# Side-chain replacements in a minibinder for methanesulfonate monooxygenase

The target is methanesulfonate monooxygenase from Pseudomonadota.

Target sequence: MNVVAKPELKSLDDTIRETIYRACLLLDDEKFMEWLALCAPDFSYRITTYSPEIRRPMTWYEQDVAGLKGMIEMLPKHNTDHGRLTRHVTVYAVDSDPARGEAKATSSFACYRTMLDGINSHIDSGETQLFLIGKYYDRFRIDEHGPHFIERNVFLDTRRLDKGSHYPI

Starting binder: GLEELKELVYQAYNNLEKLKYATDFIFYVLEGYLLKSGDYEAYKEALYEYKKMMSIIDKMFDALVEIFNKIEEAE

In silico complex, binder last:
Amino acid sequence: MNVVAKPELKSLDDTIRETIYRACLLLDDEKFMEWLALCAPDFSYRITTYSPEIRRPMTWYEQDVAGLKGMIEMLPKHNTDHGRLTRHVTVYAVDSDPARGEAKATSSFACYRTMLDGINSHIDSGETQLFLIGKYYDRFRIDEHGPHFIERNVFLDTRRLDKGSHYPI
Amino acid sequence: GLEELKELVYQAYNNLEKLKYATDFIFYVLEGYLLKSGDYEAYKEALYEYKKMMSIIDKMFDALVEIFNKIEEAE
């Protein structure tokens, strides 16, 4: 199906920013399959960090869509100790290439965890702590249905992974 | 040359990071199942083996860092 170029009511850059914000909201709400629906079939997900011991960035985890679905299905479904995660994200830059139907974005995020355990104790419930901080390096393919993630590199400043860090970041 | 040896160290280091992440993930899943089942003795054994595996991984990281430093000293 051919799609004729159309006037945009909002810029392509704004659409990319909105897609990043939507992804973060879906992840916060643990709607992981809806999050994956924002991704192209060839989506690549990576977790990276800087290793000062050898002065080089290293990859901790790399996975495709099928592997991410498998990982999500294996994660504990009733374990309440991971808490509720809330992301605050700022999109620093969007570099779109409409001629190629591609875009890149760099975002900063802070992820907070609010404890949900202690069901009959109001003292333990509701505490919030900084859980993860880093950057998203995202790449997109753009078609008639809008932008789709083809790459997310989660670059962590946080080097200690705790319970709940295996859920998609 | 020495640059090729450094590249092999980088590759080994990165694969070890991936192994560490995978080991941690597998234990997190296993922990969830064992605690749900109430099999506390199996949980204690699994936790012990997990800690041993992580200790071995840490020693391997130490060895790779030592190799990297020796390569840089030869430069």

All structures and binding outcomes described here are computed predictions, not laboratory measurements.

## 1. K18V/F68A

K18V/F68A is predicted to weaken binding relative to the starting design, which remains the reference. On the binder's first helix, K18 lies against target T59 and W60 and forms a salt bridge with E62; valine retains only W60. On the second helix, F68 covers target I54 and R55, whereas alanine merely grazes I54. Lost packing probably explains the decline, though the two replacements cannot be judged separately.

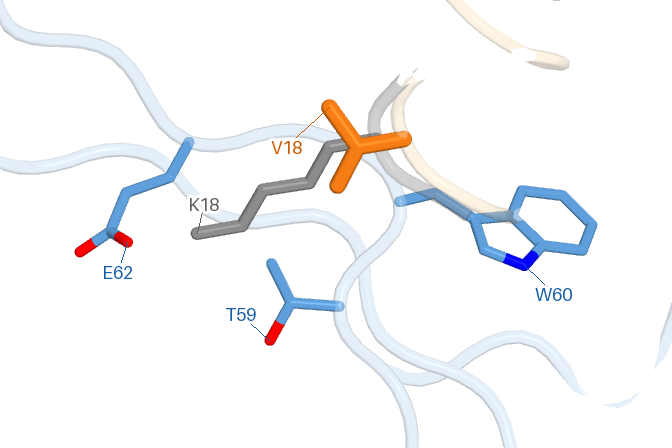
Binder K18V, with the old side chain in gray, the new one in orange, and target T59, W60 and E62 in blue. In every panel, a dashed line is a polar contact in that particular model; a bond that most other predictions lack is treated as absent in the text.

## 2. Y10F/V29L

With Y10F/V29L, predicted affinity is lower, and the pair is dropped. Without its hydroxyl, binder residue 10 still meets target R56 but leaves I54. Farther along the first helix, leucine preserves valine's contact with target M74 and adds H78, while neighboring binder Y28 loses target P76. Either replacement could be responsible.

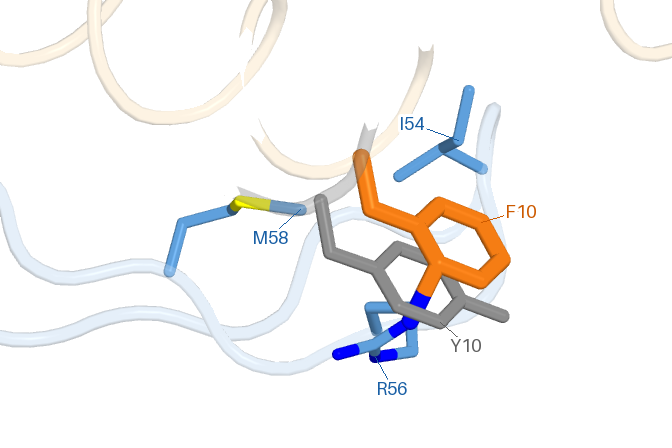
Binder Y10F with target I54, R56 and M58.

## 3. Y21V/E72Y

Y21V/E72Y is far inferior by the score and is discarded. Binder Y21, midway along the first helix, nestles among target I47, W60, Y61, L161 and H166; valine reaches only W60. On the second helix, tyrosine at 72 trades a salt bridge with target R55 for simple packing. Vacating the largely hydrophobic site around Y21 is a likely cause, but the lost charge pair may contribute.

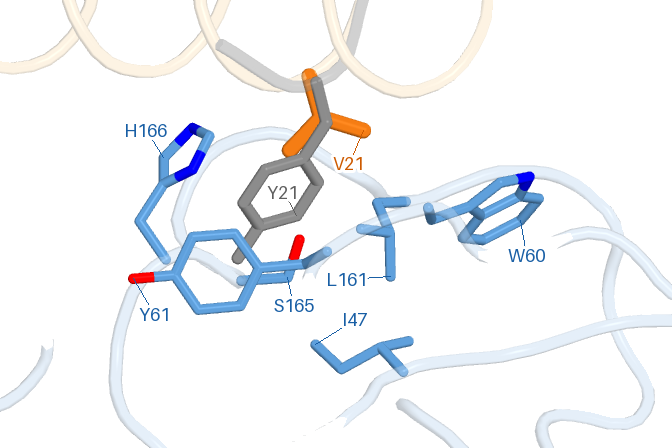
Binder Y21V with target I47, W60, Y61, L161, S165 and H166.

## 4. E31Y

E31Y leaves predicted binding essentially unchanged, so the reference stands. This first-helix glutamate only brushes target K163, and tyrosine finds no lasting partner. The salt bridge from binder K18 to target E62 also disappears, suggesting that it is worth little.

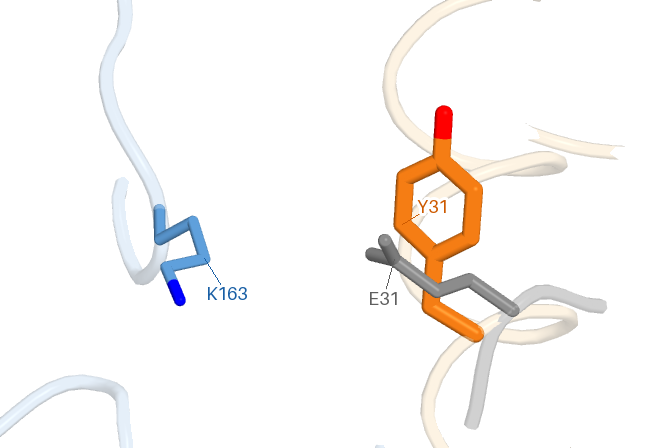
Binder E31Y with target K163.

## 5. F25P/K36E

F25P/K36E is expected to reduce affinity sharply, and neither replacement is kept. In the reference, binder F25 rests on target M71, M74, L75 and H166, and binder K36 touches target H78. The variant cannot be placed reliably on the target, so its contacts are unknown. Proline removes the aromatic ring and lacks the backbone hydrogen-bond donor a helix needs, so it plausibly disrupts both the packing and the first helix. The charge reversal at 36 may add to the damage.

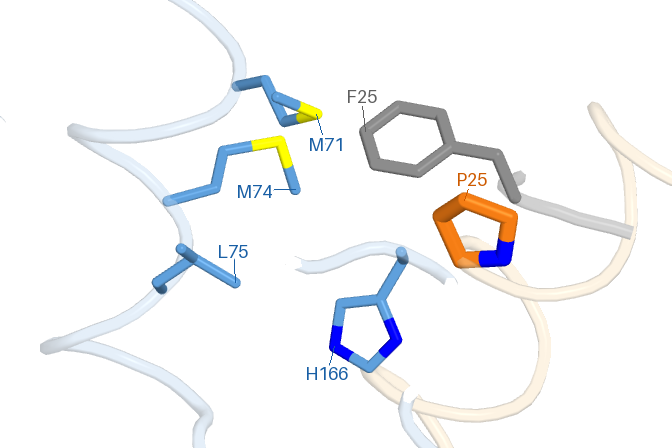
Binder F25P with target M71, M74, L75 and H166.

## 6. D24Y

Predicted binding is weaker with D24Y, which is set aside. The first-helix aspartate scarcely reaches target H166, while tyrosine settles against target L161. Meanwhile, binder Y21, F25 and N14 lose their packing with target H166, L75 and T59, respectively. The added ring appears to gain its contact by disturbing better-placed side chains.

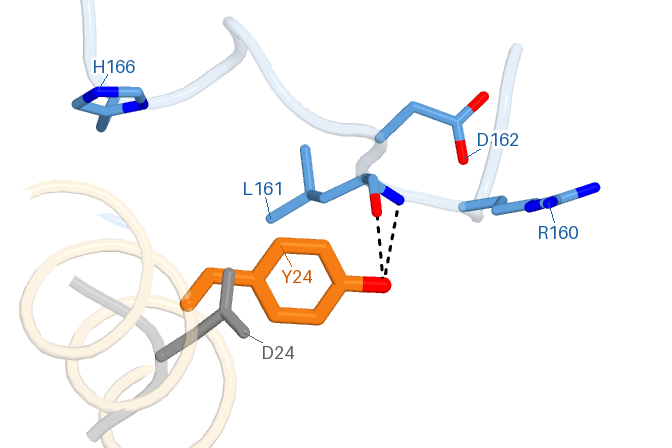
Binder D24Y with target R160, L161, D162 and H166.

## 7. E7D/E17Y

E7D/E17Y is predicted to strengthen binding and becomes the reference. Both replacements lie on the first helix. Binder E17 touches target M58 and W60 and hydrogen-bonds to the latter; tyrosine gives up that bond but keeps both packing partners and adds T49. The shorter aspartate at 7 loses a salt bridge with target R56.

Nearby, binder Y10 leaves target I54 and hydrogen-bonds to the backbone of P57, binder K20 gains target W60, and binder Y13 parts from target S51. An aromatic ring plausibly suits the methionine and tryptophan surface better than a carboxylate does, although this step does not isolate E17Y.

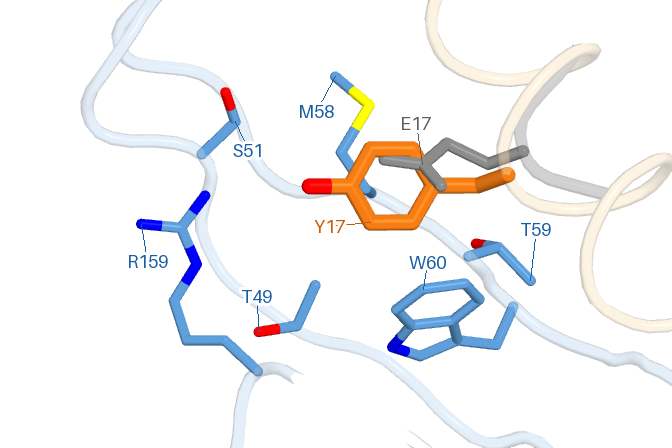
Binder E17Y with target T49, S51, M58, T59, W60 and R159.

## 8. F68W

Predicted affinity is higher with F68W, which joins E7D/E17Y in the reference. Phenylalanine at this second-helix position contacts target I54 and R55; tryptophan contacts I54 and R56. The broader indole may cover the isoleucine better while offering a favorable face to arginine. A preference for a large ring also fits the decline in step 1, which includes alanine here.

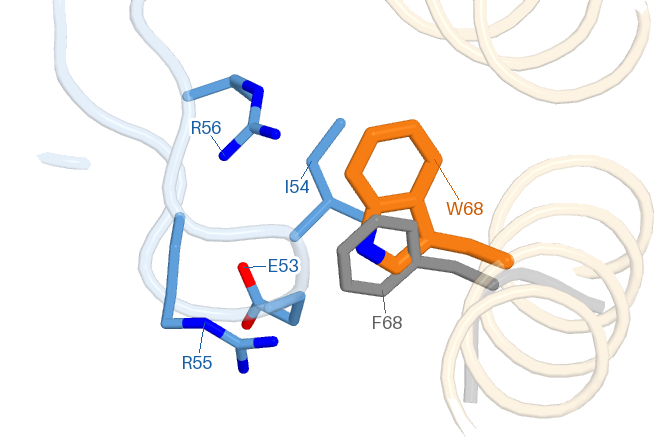
Binder F68W with target E53, I54, R55 and R56.

## 9. N14S

N14S is about equal to the reference by the score and is not adopted. Serine maintains this first-helix position's contact with target M58 but loses asparagine's hydrogen bond to the T59 backbone. The backbone of binder Y21 also loses a bond to target H166, while binder Y13 regains packing and a hydrogen bond with target S51. These shifts may cancel, or each may matter little.

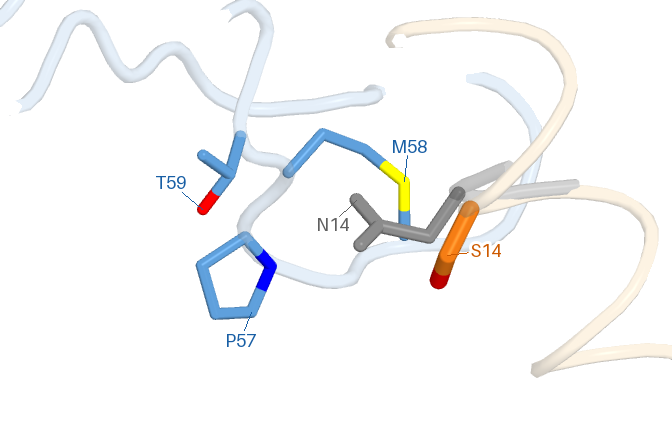
Binder N14S with target P57, M58 and T59.

## 10. K51E

K51E has no appreciable effect on predicted affinity, and the reference keeps lysine. Neither side chain at this second-helix position engages the target consistently, which probably explains why reversing the charge is tolerated.

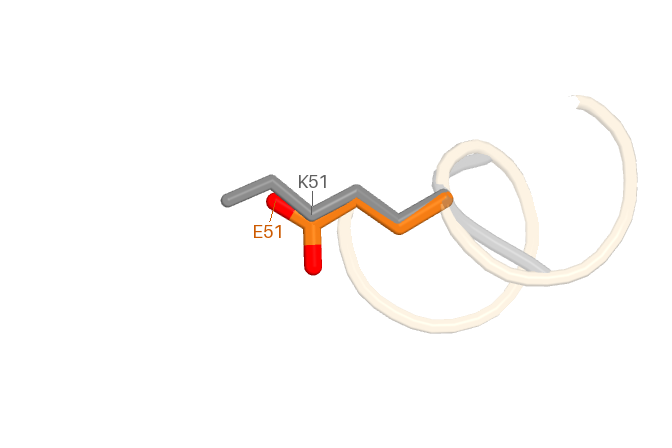
Binder K51E, with no target residue near enough to show.

## 11. Y13L

Predicted binding is about the same with Y13L, so tyrosine stays. Leucine meets the same target residues, I54 and M58. Elsewhere on the first helix, binder Y10 shifts from target M58 to I54, binder Y17 gains target T59, and binder D24 hydrogen-bonds to target H166. Position 13 seems to be served as well by an aliphatic side chain as by a ring.

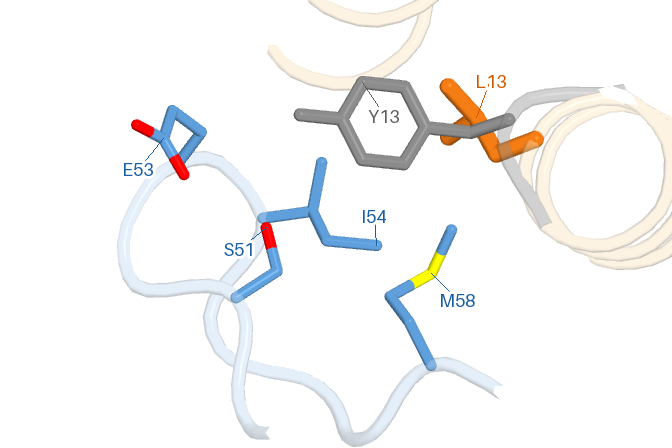
Binder Y13L with target S51, E53, I54 and M58.

## 12. K20E/D24H

K20E/D24H is inferior by the score and is not carried forward. On the first helix, glutamate at 20 lies against target W60 as lysine does, and histidine at 24 turns aspartate's glancing contacts with target L161 and H166 into fuller packing. Binder Y13 also gains a hydrogen bond to target S51. The contacts alone do not explain the decline. A carboxylate may suit the tryptophan less well than lysine, or a ring at 24 may be unwelcome, as in step 6.

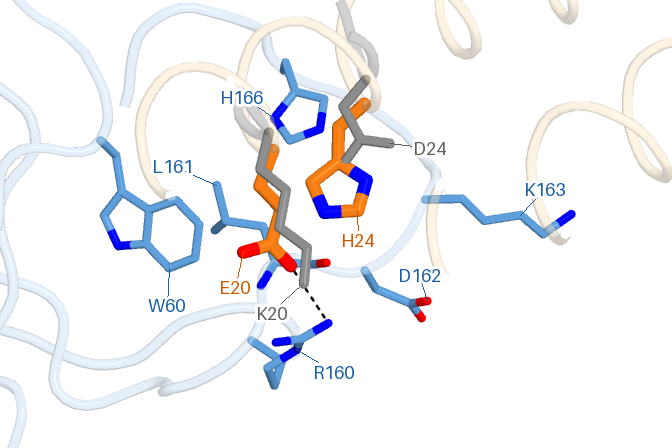
Binder K20E/D24H with target W60, R160, L161, D162, K163 and H166.

## 13. Y28E/G32S

Y28E/G32S is expected to leave affinity about level, and the reference holds. Binder Y28, late in the first helix, lies across target L75, P76, K163 and Y167. Glutamate retains K163 and hydrogen-bonds to target H166 and the G164 backbone. Serine at 32 rests against target P76, which glycine hardly reaches. The new interactions may compensate for the lost aromatic packing.

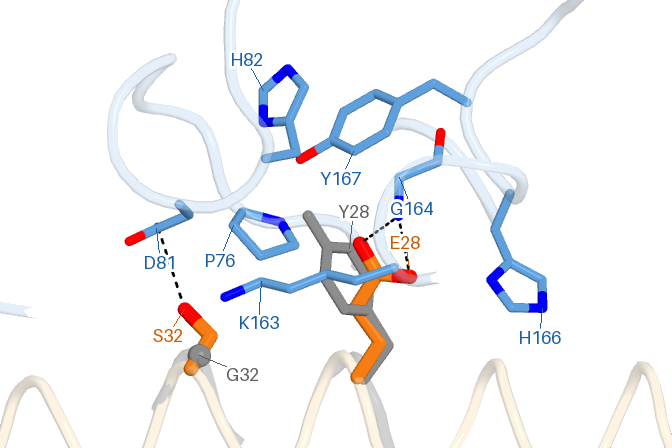
Binder Y28E/G32S with target residues including P76, K163, G164, H166 and Y167.

## 14. K36L

By the score, K36L is comparable to the reference and is not retained. Lysine at this first-helix position has no persistent partner in the current reference, whereas leucine touches target H78. This peripheral contact apparently adds little.

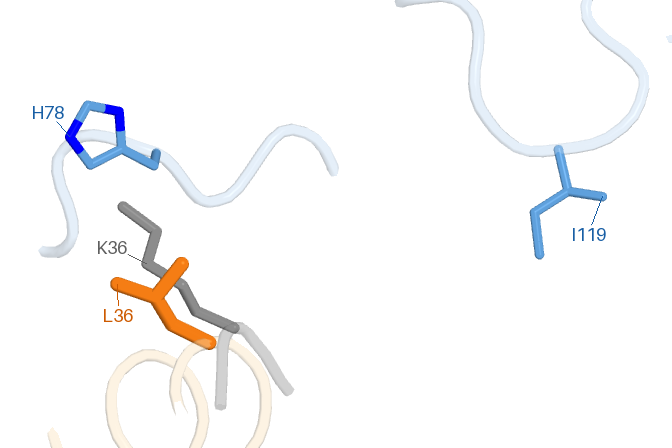
Binder K36L with target H78 and I119.

## 15. K18R

With K18R, predicted affinity is much as before, and lysine is kept. Both side chains lie against target T59, and arginine also forms a salt bridge with target E62. Losing this bridge in step 4 makes no evident difference either, perhaps because the attraction barely repays the cost of removing water from the charges.

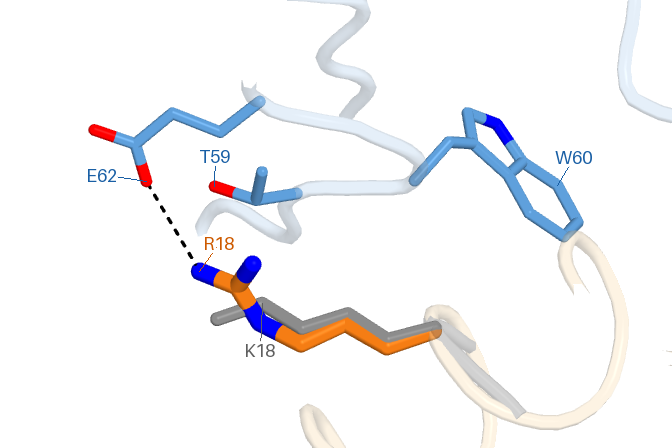
Binder K18R with target T59, W60 and E62.

## The final design

The best design carries E7D/E17Y/F68W. Its predicted binding is far stronger than that of the starting design, and its interface is modelled with confidence.

Final binder: GLEELKDLVYQAYNNLYKLKYATDFIFYVLEGYLLKSGDYEAYKEALYEYKKMMSIIDKMFDALVEIWNKIEEAE

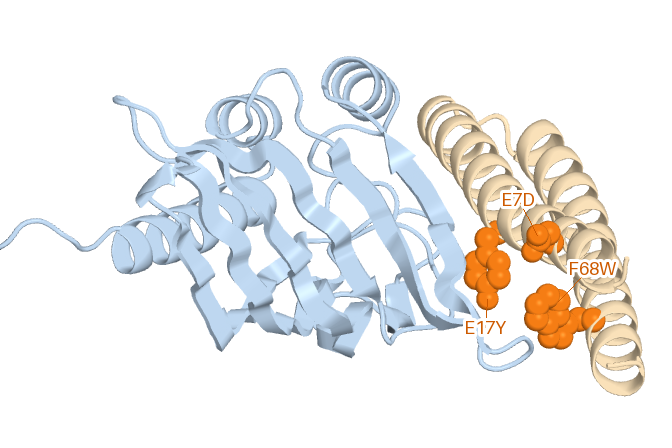
The whole final complex, with the target in pale blue, the binder in pale orange and the side chains changed by E7D/E17Y/F68W as orange spheres.

## What this target wants from a binder

The predictions favor a row of aromatic side chains along the binder's first helix. Y17 covers target T49, M58 and W60; Y21 sits among target I47, W60, Y61, L161 and H166; and F25 meets target M71, M74, L75 and H166. The evidence for each comes from paired replacements. The clearest single preference is on the second helix, for tryptophan over phenylalanine at 68, against target I54 and R56.

Other binder positions allow more latitude: 13 accepts leucine, 14 accepts serine, and 28 accepts glutamate when accompanied by serine at 32. The single replacements at 18, 31, 36 and 51 make little predicted difference, so an extra salt bridge or peripheral contact does not assure a gain.

The predictions argue against a ring at binder position 24 and, with less certain attribution, against shrinking the aromatics at 21 and 68 or placing proline at 25. They also disfavor the pairs Y10F/V29L and K20E/D24H. Added bulk appears most useful where it extends existing hydrophobic packing and leaves the central aromatic contacts intact.